Designing a minibinder for a HEPN domain-containing protein

The target is a HEPN domain-containing protein from Methanobacteriaceae.

Target sequence: MEALNVGRENLTSSKLLFEKDQYRDSITMSYFAMHSSAMALFHDYDGFIKSHDGVLRLLSKCVKNGKFSRKSYGYLYDARGLRNKASYDFSAVFSRELAEELISEAEEFIEEVESRV

Starting binder sequence: QPPPLSSFSPRARSIIRRARRLVREAARADPDGRILLRRKIRRQASRLQALDDAAGDGSLAPVIDAIYDRLEELMQ

Backbone model:
């Protein structure tokens, strides 16, 4: 699935940025790794998921129906909030520990998506 | 409804108490602080899930579900 390939590419980019101590950008790419991967669950909804909120809204329905884990949904929900902060709060500092945690969460998130496609 | 704490191992009880304390703290936090506290709470749920997987009896499932209910209440 092309969406999963893009998700994995974004995760690779996140890891490279992390290795260069670019934690803000690493966090942003971890978010996009999860966001792009999640689109694989909804590949027929191209026009509906043009916004970042659309994917979360569809995933929340999957969680309510037992089709996606509450844990991984939380990973993406929090990552979106962090990505918004990374994009618009120019004075914010993002720790190495937080960036590293999001990489691990994105890996787990992508693995769950892969198991359900 | 989750079972009373007295029905769980000392390790599980410690994790549950920490999760409940973090939930109370998160309810009072501002939006940025709440993101970080939700992450800590979710870490406690993962620790309980690992204990439940190791024990294999599912006894922690209602408590884990209750923690996720609290996490979802903390999401706007």
């Amino acid at each position: 699935m092309e969406a999963l390939n893009v998700g994995r590419e974004n995760l690779t980019s996140s890891k490279l940025l992390f290795e260069k101590d670019q934690y803000r950008d690493s966090i942003t790419m971890s978010y996009f790794a999860m966001h792009s991967s999640a689109m694989a669950l909804f590949h027929d909804y191209d026009g509906f998921i043009k916004s970042h909120d659309g994917v979360l809204r569809l995933l929340s329905k999957c969680v309510k129906n037992g089709k996606f884990s509450r844990k991984s949904y939380g990973y993406l929900y929090d990552a979106r909030g962090l990505r918004n902060k990374a994009s618009y709060d120019f004075s914010a500092v993002f720790s190495r520990e937080l960036a590293e945690e999001l990489i691990s969460e994105a890996e787990e998130f992508i693995e769950e998506v892969e198991s359900r496609v | 409804q989750p079972p009373p704490l007295s029905s769980f191992s000392p390790r599980a009880r410690s994790i549950i108490r920490r999760a409940r304390r973090l939930v109370r703290e998160a309810a009072r936090a501002d939006p940025d602080g709440r993101i970080l506290l939700r992450r800590k709470i979710r870490r406690q749920a993962s620790r309980l899930q690992a204990l439940d997987d190791a024990a294999g009896d599912g006894s922690l499932a209602p408590v884990i579900d209750a923690i996720y209910d609290r996490l979802e209440e903390l999401m706007q």

All structures and binding outcomes described here are computed, not measured.

If we introduce Tyr68His + Glu72Met into the starting binder, should we expect it to improve?

Prediction: No, expect a decline. On the binder's third helix, His68 rests against target Arg70 and Lys71 as the tyrosine does. Met72 trades a salt bridge with target Arg70 for packing against Val63, Arg70 and Tyr73. Farther away, binder Asp32 loses its hold on target Lys85, which may contribute to the decline. The starting binder remains the current lead.

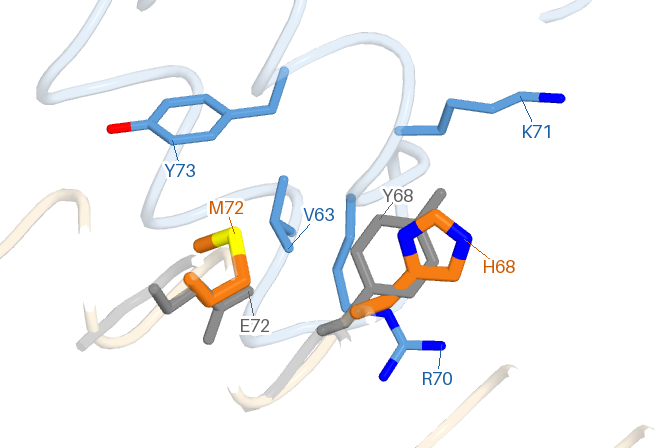
Glu72Met and Tyr68His are shown near target Val63, Arg70, Lys71 and Tyr73, with old side chains gray, new ones orange and target residues blue. Here and below, any dashes link polar atoms that lie close in one sampled model; the text counts only contacts that most of the models share.

Is it correct to say that the Arg39Ser + Arg42Trp + Asp65Glu mutant outperforms the current lead?

Prediction: Incorrect; it falls far short, with no reliable bound structure. In the lead's second helix, Arg39 pairs with target Glu101 and Glu105, and Arg42 with Asp78. Neither serine nor tryptophan can form these salt bridges, a likelier cause than lengthening the acid that faces target Arg70.

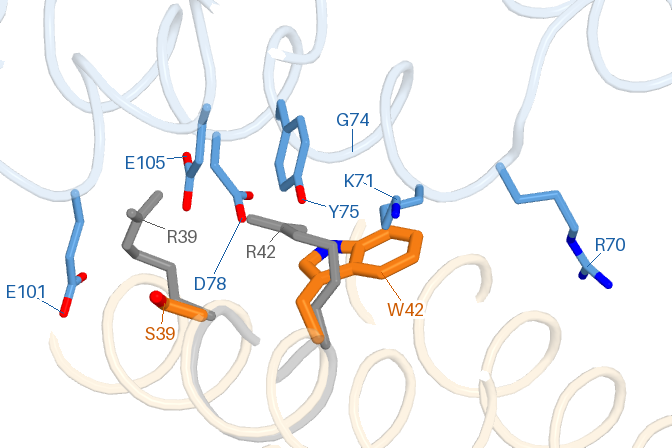
Arg42Trp and Arg39Ser are overlaid on the lead's pose, near target Tyr75, Asp78, Glu101 and Glu105.

Is Asp32Trp + Ile35Ser + Arg43Val likely to make the binder stickier toward the target?

Prediction: No, likely far less sticky, and its placement becomes uncertain. These second-helix swaps remove the charges that pair binder Asp32 with target Lys85 and binder Arg43 with target Glu101. Serine also offers less nonpolar surface than Ile35 lays against target Gly81 and Leu82. Any of these losses could matter.

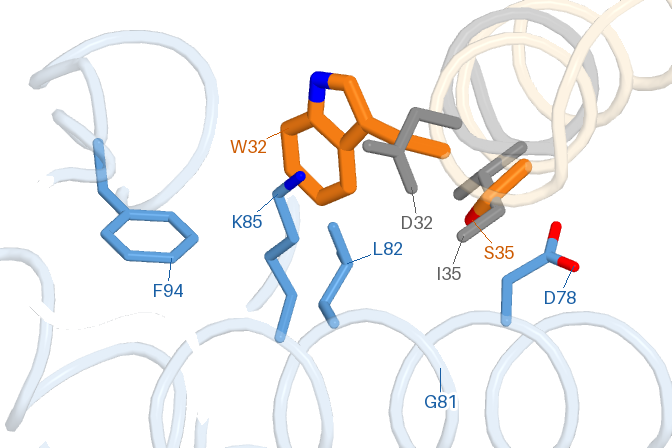
Asp32Trp and Ile35Ser appear with target Gly81, Leu82, Lys85 and Phe94.

How does Asp65Asn + Glu72Lys alter the interaction with the target?

Prediction: The interaction is enhanced. Both third-helix acids originally form salt bridges with target Arg70. Asn65 makes a hydrogen bond to it instead, while Lys72 has no lasting contact. Binder Asp69 also loses its bridge to Arg70, and binder Arg38 gains packing on target Asp78. The contacts do not readily explain the gain, but they suggest that Arg70 need not be surrounded by acids. This mutant becomes the current lead.

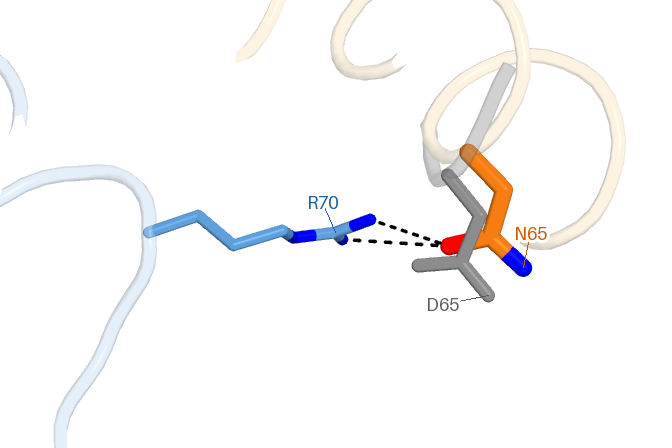
Asp65Asn is shown beside target Arg70.

Does Arg38Ser + Arg42Tyr make this a better binder?

Prediction: No, a much worse one, with no convincing way to dock. Both binder arginines form salt bridges with target Asp78 from neighboring turns of the second helix. Replacing them with neutral side chains probably leaves that acid without a partner.

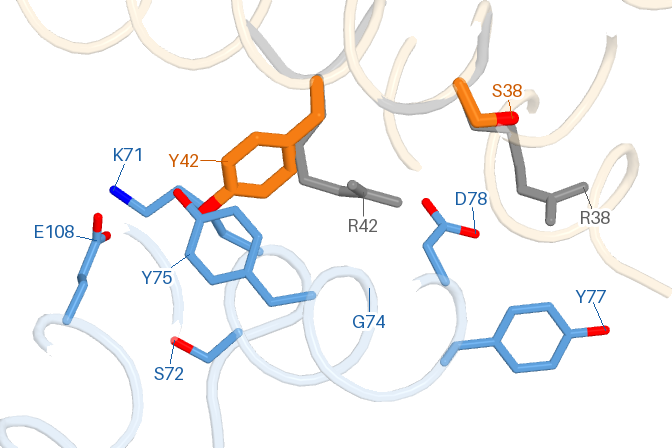
Arg42Tyr and Arg38Ser are superimposed on the lead's pose, near target Gly74, Tyr75, Tyr77 and Asp78.

Is it true that Arg42Val + Arg43Val + Ser46Val would leave binding unaffected?

Prediction: No, binding would drop sharply, leaving no dependable complex. Binder Ser46 only grazes target Lys71, but the arginines reach target Asp78 and Glu101. Valine is short and uncharged, and its branching near the backbone may also destabilize the second helix.

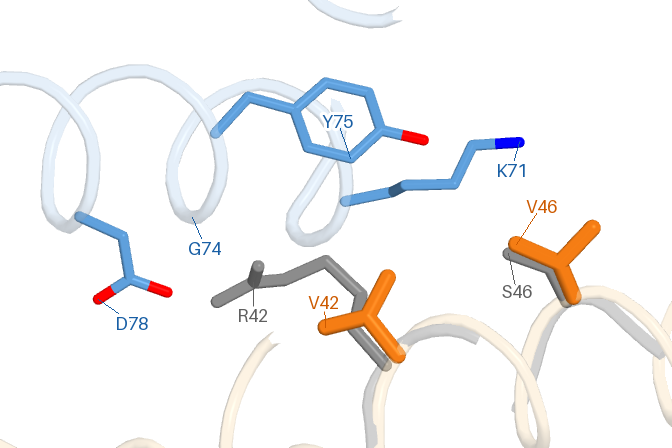
Arg42Val and Ser46Val are placed on the lead's pose, beside target Lys71, Gly74, Tyr75 and Asp78.

Should we expect Arg43Gln + Asn65Asp to improve the binder?

Prediction: No, expect no meaningful change. Binder Gln43 merely brushes target Glu101, giving up the salt bridge, while Asp65 restores one with target Arg70. Binder Arg42 adds a hydrogen bond to the backbone of target Gly74. Either these changes offset one another or each matters little. The lead keeps Arg43 and Asn65.

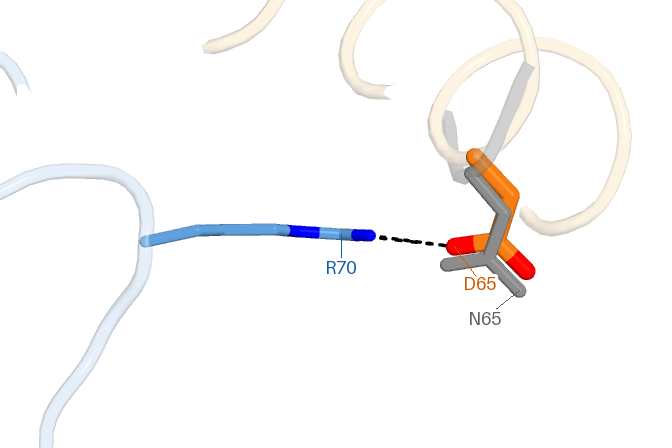
Asn65Asp is drawn next to target Arg70.

Is it correct that the Arg42Tyr + Arg43Ile mutant binds better than the current lead?

Prediction: Incorrect; it underperforms badly and finds no trustworthy orientation. Besides pairing with target Asp78, binder Arg42 lies along Lys71, Gly74 and Tyr75. A rigid, neutral ring is unlikely to do both jobs. Ile43 also forfeits the bridge to target Glu101, although the previous mutant suggests that this loss can be tolerated.

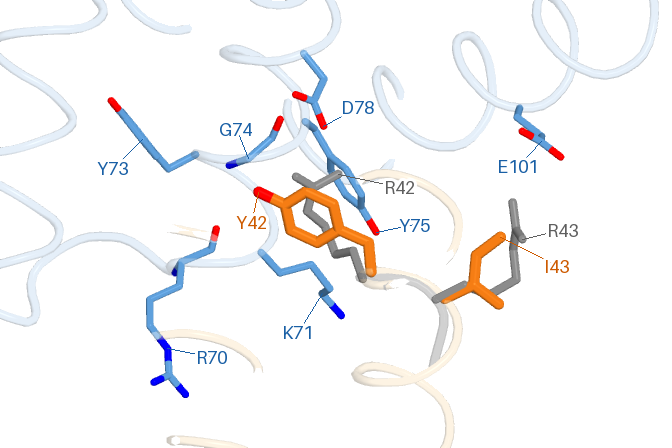
Arg42Tyr and Arg43Ile are overlaid on the lead's pose, near target Gly74, Tyr75, Asp78 and Glu101.

Is Arg38Pro + Ser46Tyr likely to make the binder stickier?

Prediction: No, likely much less sticky, with no well-defined complex. Proline removes binder Arg38's salt bridge to target Asp78 and, lacking a backbone amide hydrogen, may disrupt the second helix. Tyrosine adds considerable bulk where serine just reaches target Lys71.

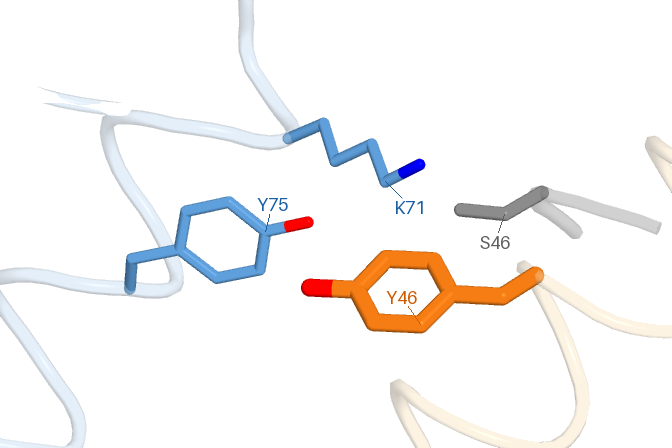
Ser46Tyr appears beside target Lys71 and Tyr75.

What does Arg43Lys + Met75Gln do to the interaction?

Prediction: The interaction is greatly diminished. Yet binder Lys43 keeps the salt bridge to target Glu101. Near the end of the third helix, Gln75 keeps methionine's packing and backbone hydrogen bond with target Tyr77. These contacts leave the drop unexplained.

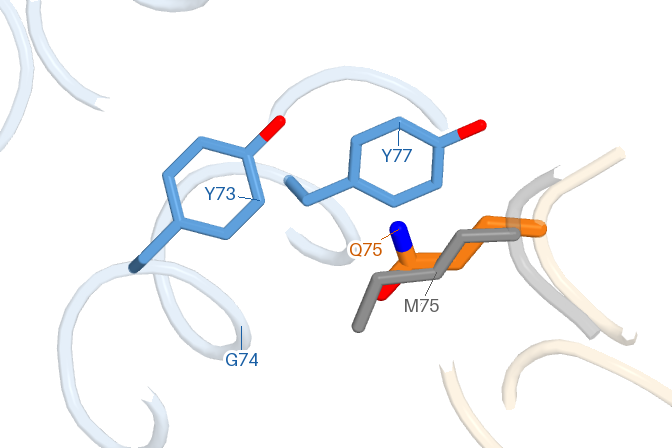
Met75Gln is shown with target Tyr73, Gly74 and Tyr77.

Does Asp32Tyr + Arg42Lys make for a better binder?

Prediction: No, a far worse one. Binder Tyr32 packs against target Leu82, Lys85 and Phe94 but gives up the salt bridge to Lys85. Lys42 still pairs with target Asp78, now joined by binder Arg39, yet loses the packing along Lys71, Gly74 and Tyr75. Binder Asn65 and Tyr68 also slip off target Arg70. Charge alone may not be enough at position 42, though the swap at 32 could share the blame.

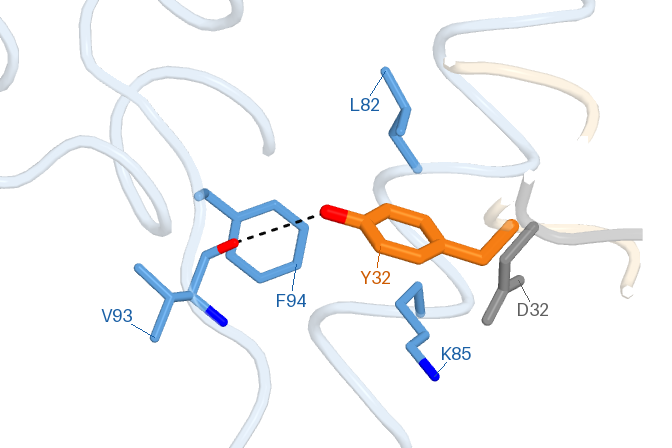
Asp32Tyr is drawn among target Leu82, Lys85, Val93 and Phe94.

Would Arg39His + Met75Tyr leave binding unaffected?

Prediction: No, binding would fall steeply, and no credible complex emerges. Binder Arg39 stretches across target Leu98 to Glu101 and Glu105, while Met75 rests on target Tyr77. Both swaps replace a long, flexible chain with a ring, which may fit these surfaces poorly.

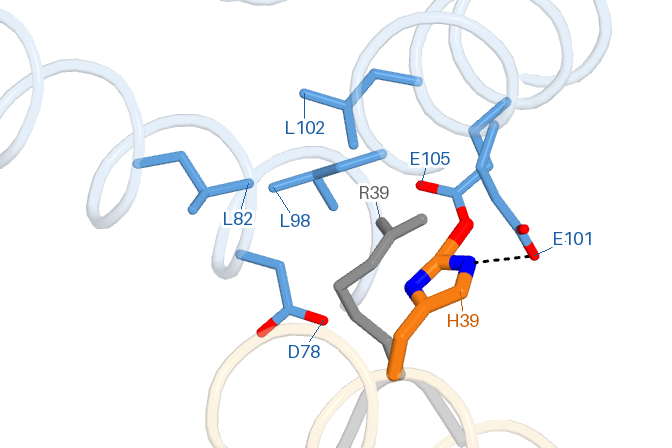
Arg39His is shown near target Leu98, Glu101, Leu102 and Glu105.

If we introduce Arg42Gln + Ser46Asp, should we expect an improvement?

Prediction: No, expect a large decline and an unresolved binding position. Glutamine is shorter than binder Arg42 and cannot form its salt bridge with target Asp78. Asp46 might suit nearby target Lys71, but it also makes this helix less positive opposite an acidic stretch of the target.

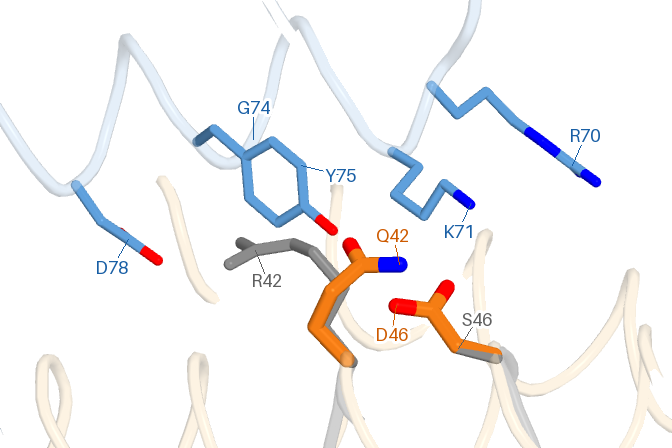
Arg42Gln and Ser46Asp are laid over the lead's pose, near target Lys71, Gly74, Tyr75 and Asp78.

Is it correct to say that the Arg39Met + Ala66Gln mutant outperforms the current lead?

Prediction: Correct; it outperforms the lead. Binder Met39 gives up the salt bridges to target Glu101 and Glu105 and instead nestles against Leu98, Glu101 and Leu102. A flexible, nonpolar chain plausibly suits these leucines, with a reach that serine and histidine lack. Position 66, on the third helix, has no lasting target contact before or after, though a contribution cannot be excluded. Binder Met75 also gains packing on target Tyr73. Both swaps join the current lead.

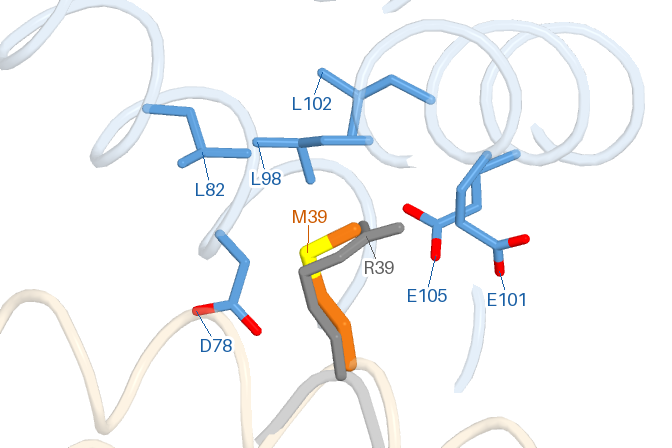
Arg39Met appears among target Leu82, Leu98, Glu101, Leu102 and Glu105.

Is Ser46Thr + Leu51Ile + Met75Arg likely to make the binder stickier?

Prediction: Yes, likely stickier. Binder Thr46 only skims target Lys71, and position 51 stays clear of the target. Arg75 preserves the packing on target Tyr73 and Tyr77 and the backbone hydrogen bond to Tyr77. The new contacts arise elsewhere: binder Met39 reaches target Asp78, and binder Arg42 adds a salt bridge to target Glu105. The gain may reflect a subtle reseating, but cannot be assigned to one swap. All three are carried forward.

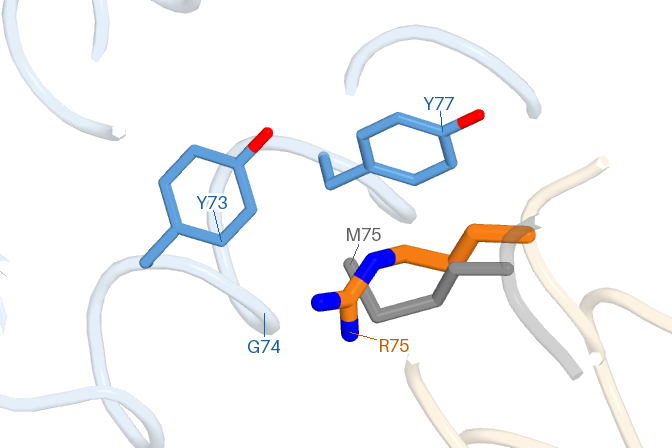
Met75Arg is drawn with target Tyr73, Gly74 and Tyr77.

How does Asp32Glu + Arg43Met + Ile64Val change the interaction?

Prediction: The interaction is severely diminished, with no reliable docking. Binder Asp32 pairs with target Lys85 but sits close to the like-charged Asp89, so a longer acid might upset that balance. Met43 cannot form the salt bridge to target Glu101, and Val64 shortens a third-helix residue that hardly meets target Arg70. The cause remains uncertain.

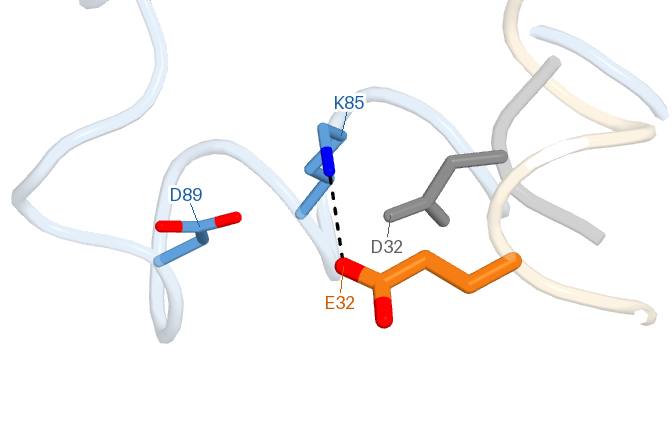
Asp32Glu is shown near target Lys85 and Asp89.

Does Asp32Asn + Arg42Tyr make this a better binder?

Prediction: No, a far worse one, without a convincing bound arrangement. Asparagine would ease repulsion from target Asp89 but sacrifice the salt bridge to Lys85. Tyrosine removes the charge with which binder Arg42 now engages both target Asp78 and Glu105, probably the heavier loss.

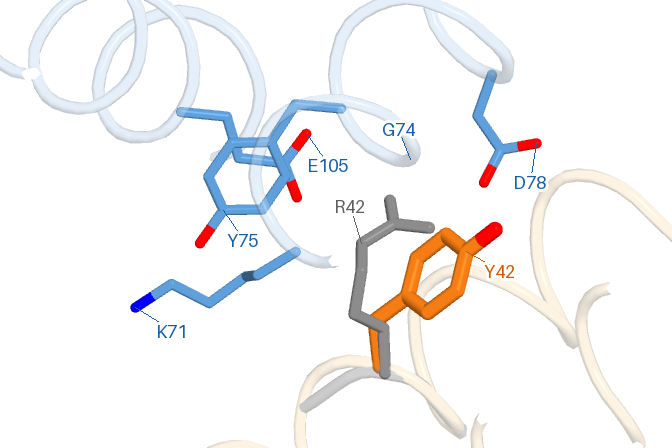
Arg42Tyr is superimposed on the lead's pose, beside target Gly74, Tyr75, Asp78 and Glu105.

Is it true that Leu36Phe + Arg42Gln + Arg75Leu would leave binding unaffected?

Prediction: No, binding would drop greatly, and the binder's placement is again unclear. Phenylalanine enlarges the second-helix residue that touches target Leu98, and leucine shortens the one lying on target Tyr73 and Tyr77. The likeliest cause is the loss of binder Arg42's salt bridges, since every mutant lacking that arginine fares badly.

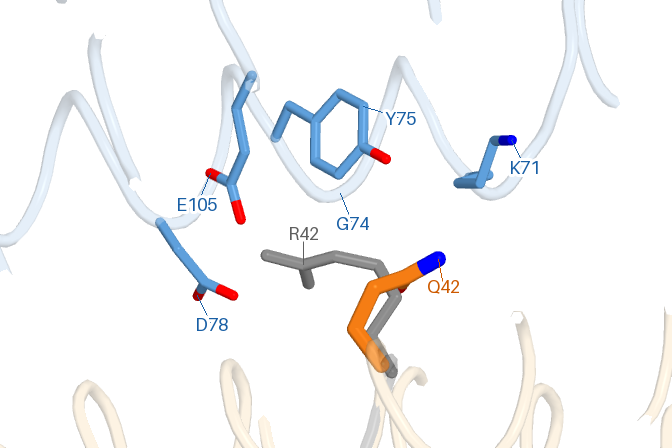
Arg42Gln is overlaid on the lead's pose, near target Gly74, Tyr75, Asp78 and Glu105.

The best design overall carries Arg39Met + Ser46Thr + Leu51Ile + Asp65Asn + Ala66Gln + Glu72Lys + Met75Arg. It is predicted to bind far better than the starting binder, and its interface is modelled with confidence.

Final binder sequence: QPPPLSSFSPRARSIIRRARRLVREAARADPDGRILLRMKIRRQATRLQAIDDAAGDGSLAPVINQIYDRLKELRQ

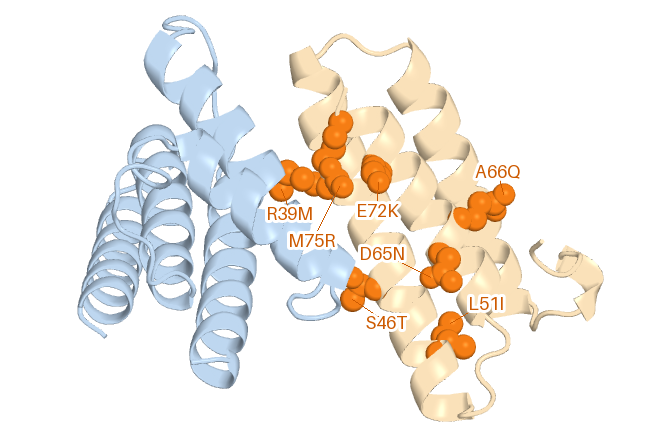
The whole final complex shows the target in pale blue and the binder in pale orange, with side chains that differ from the start as orange spheres.

What does this target want from a binder? Because swaps always come in groups, each preference is an inference. Above all, the predictions favor arginine at binder position 42, lying along target Lys71, Gly74 and Tyr75 and pairing with Asp78 and Glu105. Binder Arg38 supports it at Asp78. Alongside, they favor nonpolar packing by binder Ile35, Leu36 and Met39 across the target surface around Leu82, Leu98 and Leu102, and a short acid at binder position 32 for target Lys85. Binder Arg43 pairs with target Glu101, although glutamine appears tolerable there.

On the binder's third helix, the predictions favor Tyr68 against target Arg70 and Lys71, asparagine or aspartate at 65, lysine at 72, and a long arginine or methionine at 75 against target Tyr73 and Tyr77. They weigh against replacing binder Arg42, even with lysine, or altering Asp32 or Arg38. They also discourage rings at positions 39 and 75, and straying from a small, neutral, polar side chain at 46.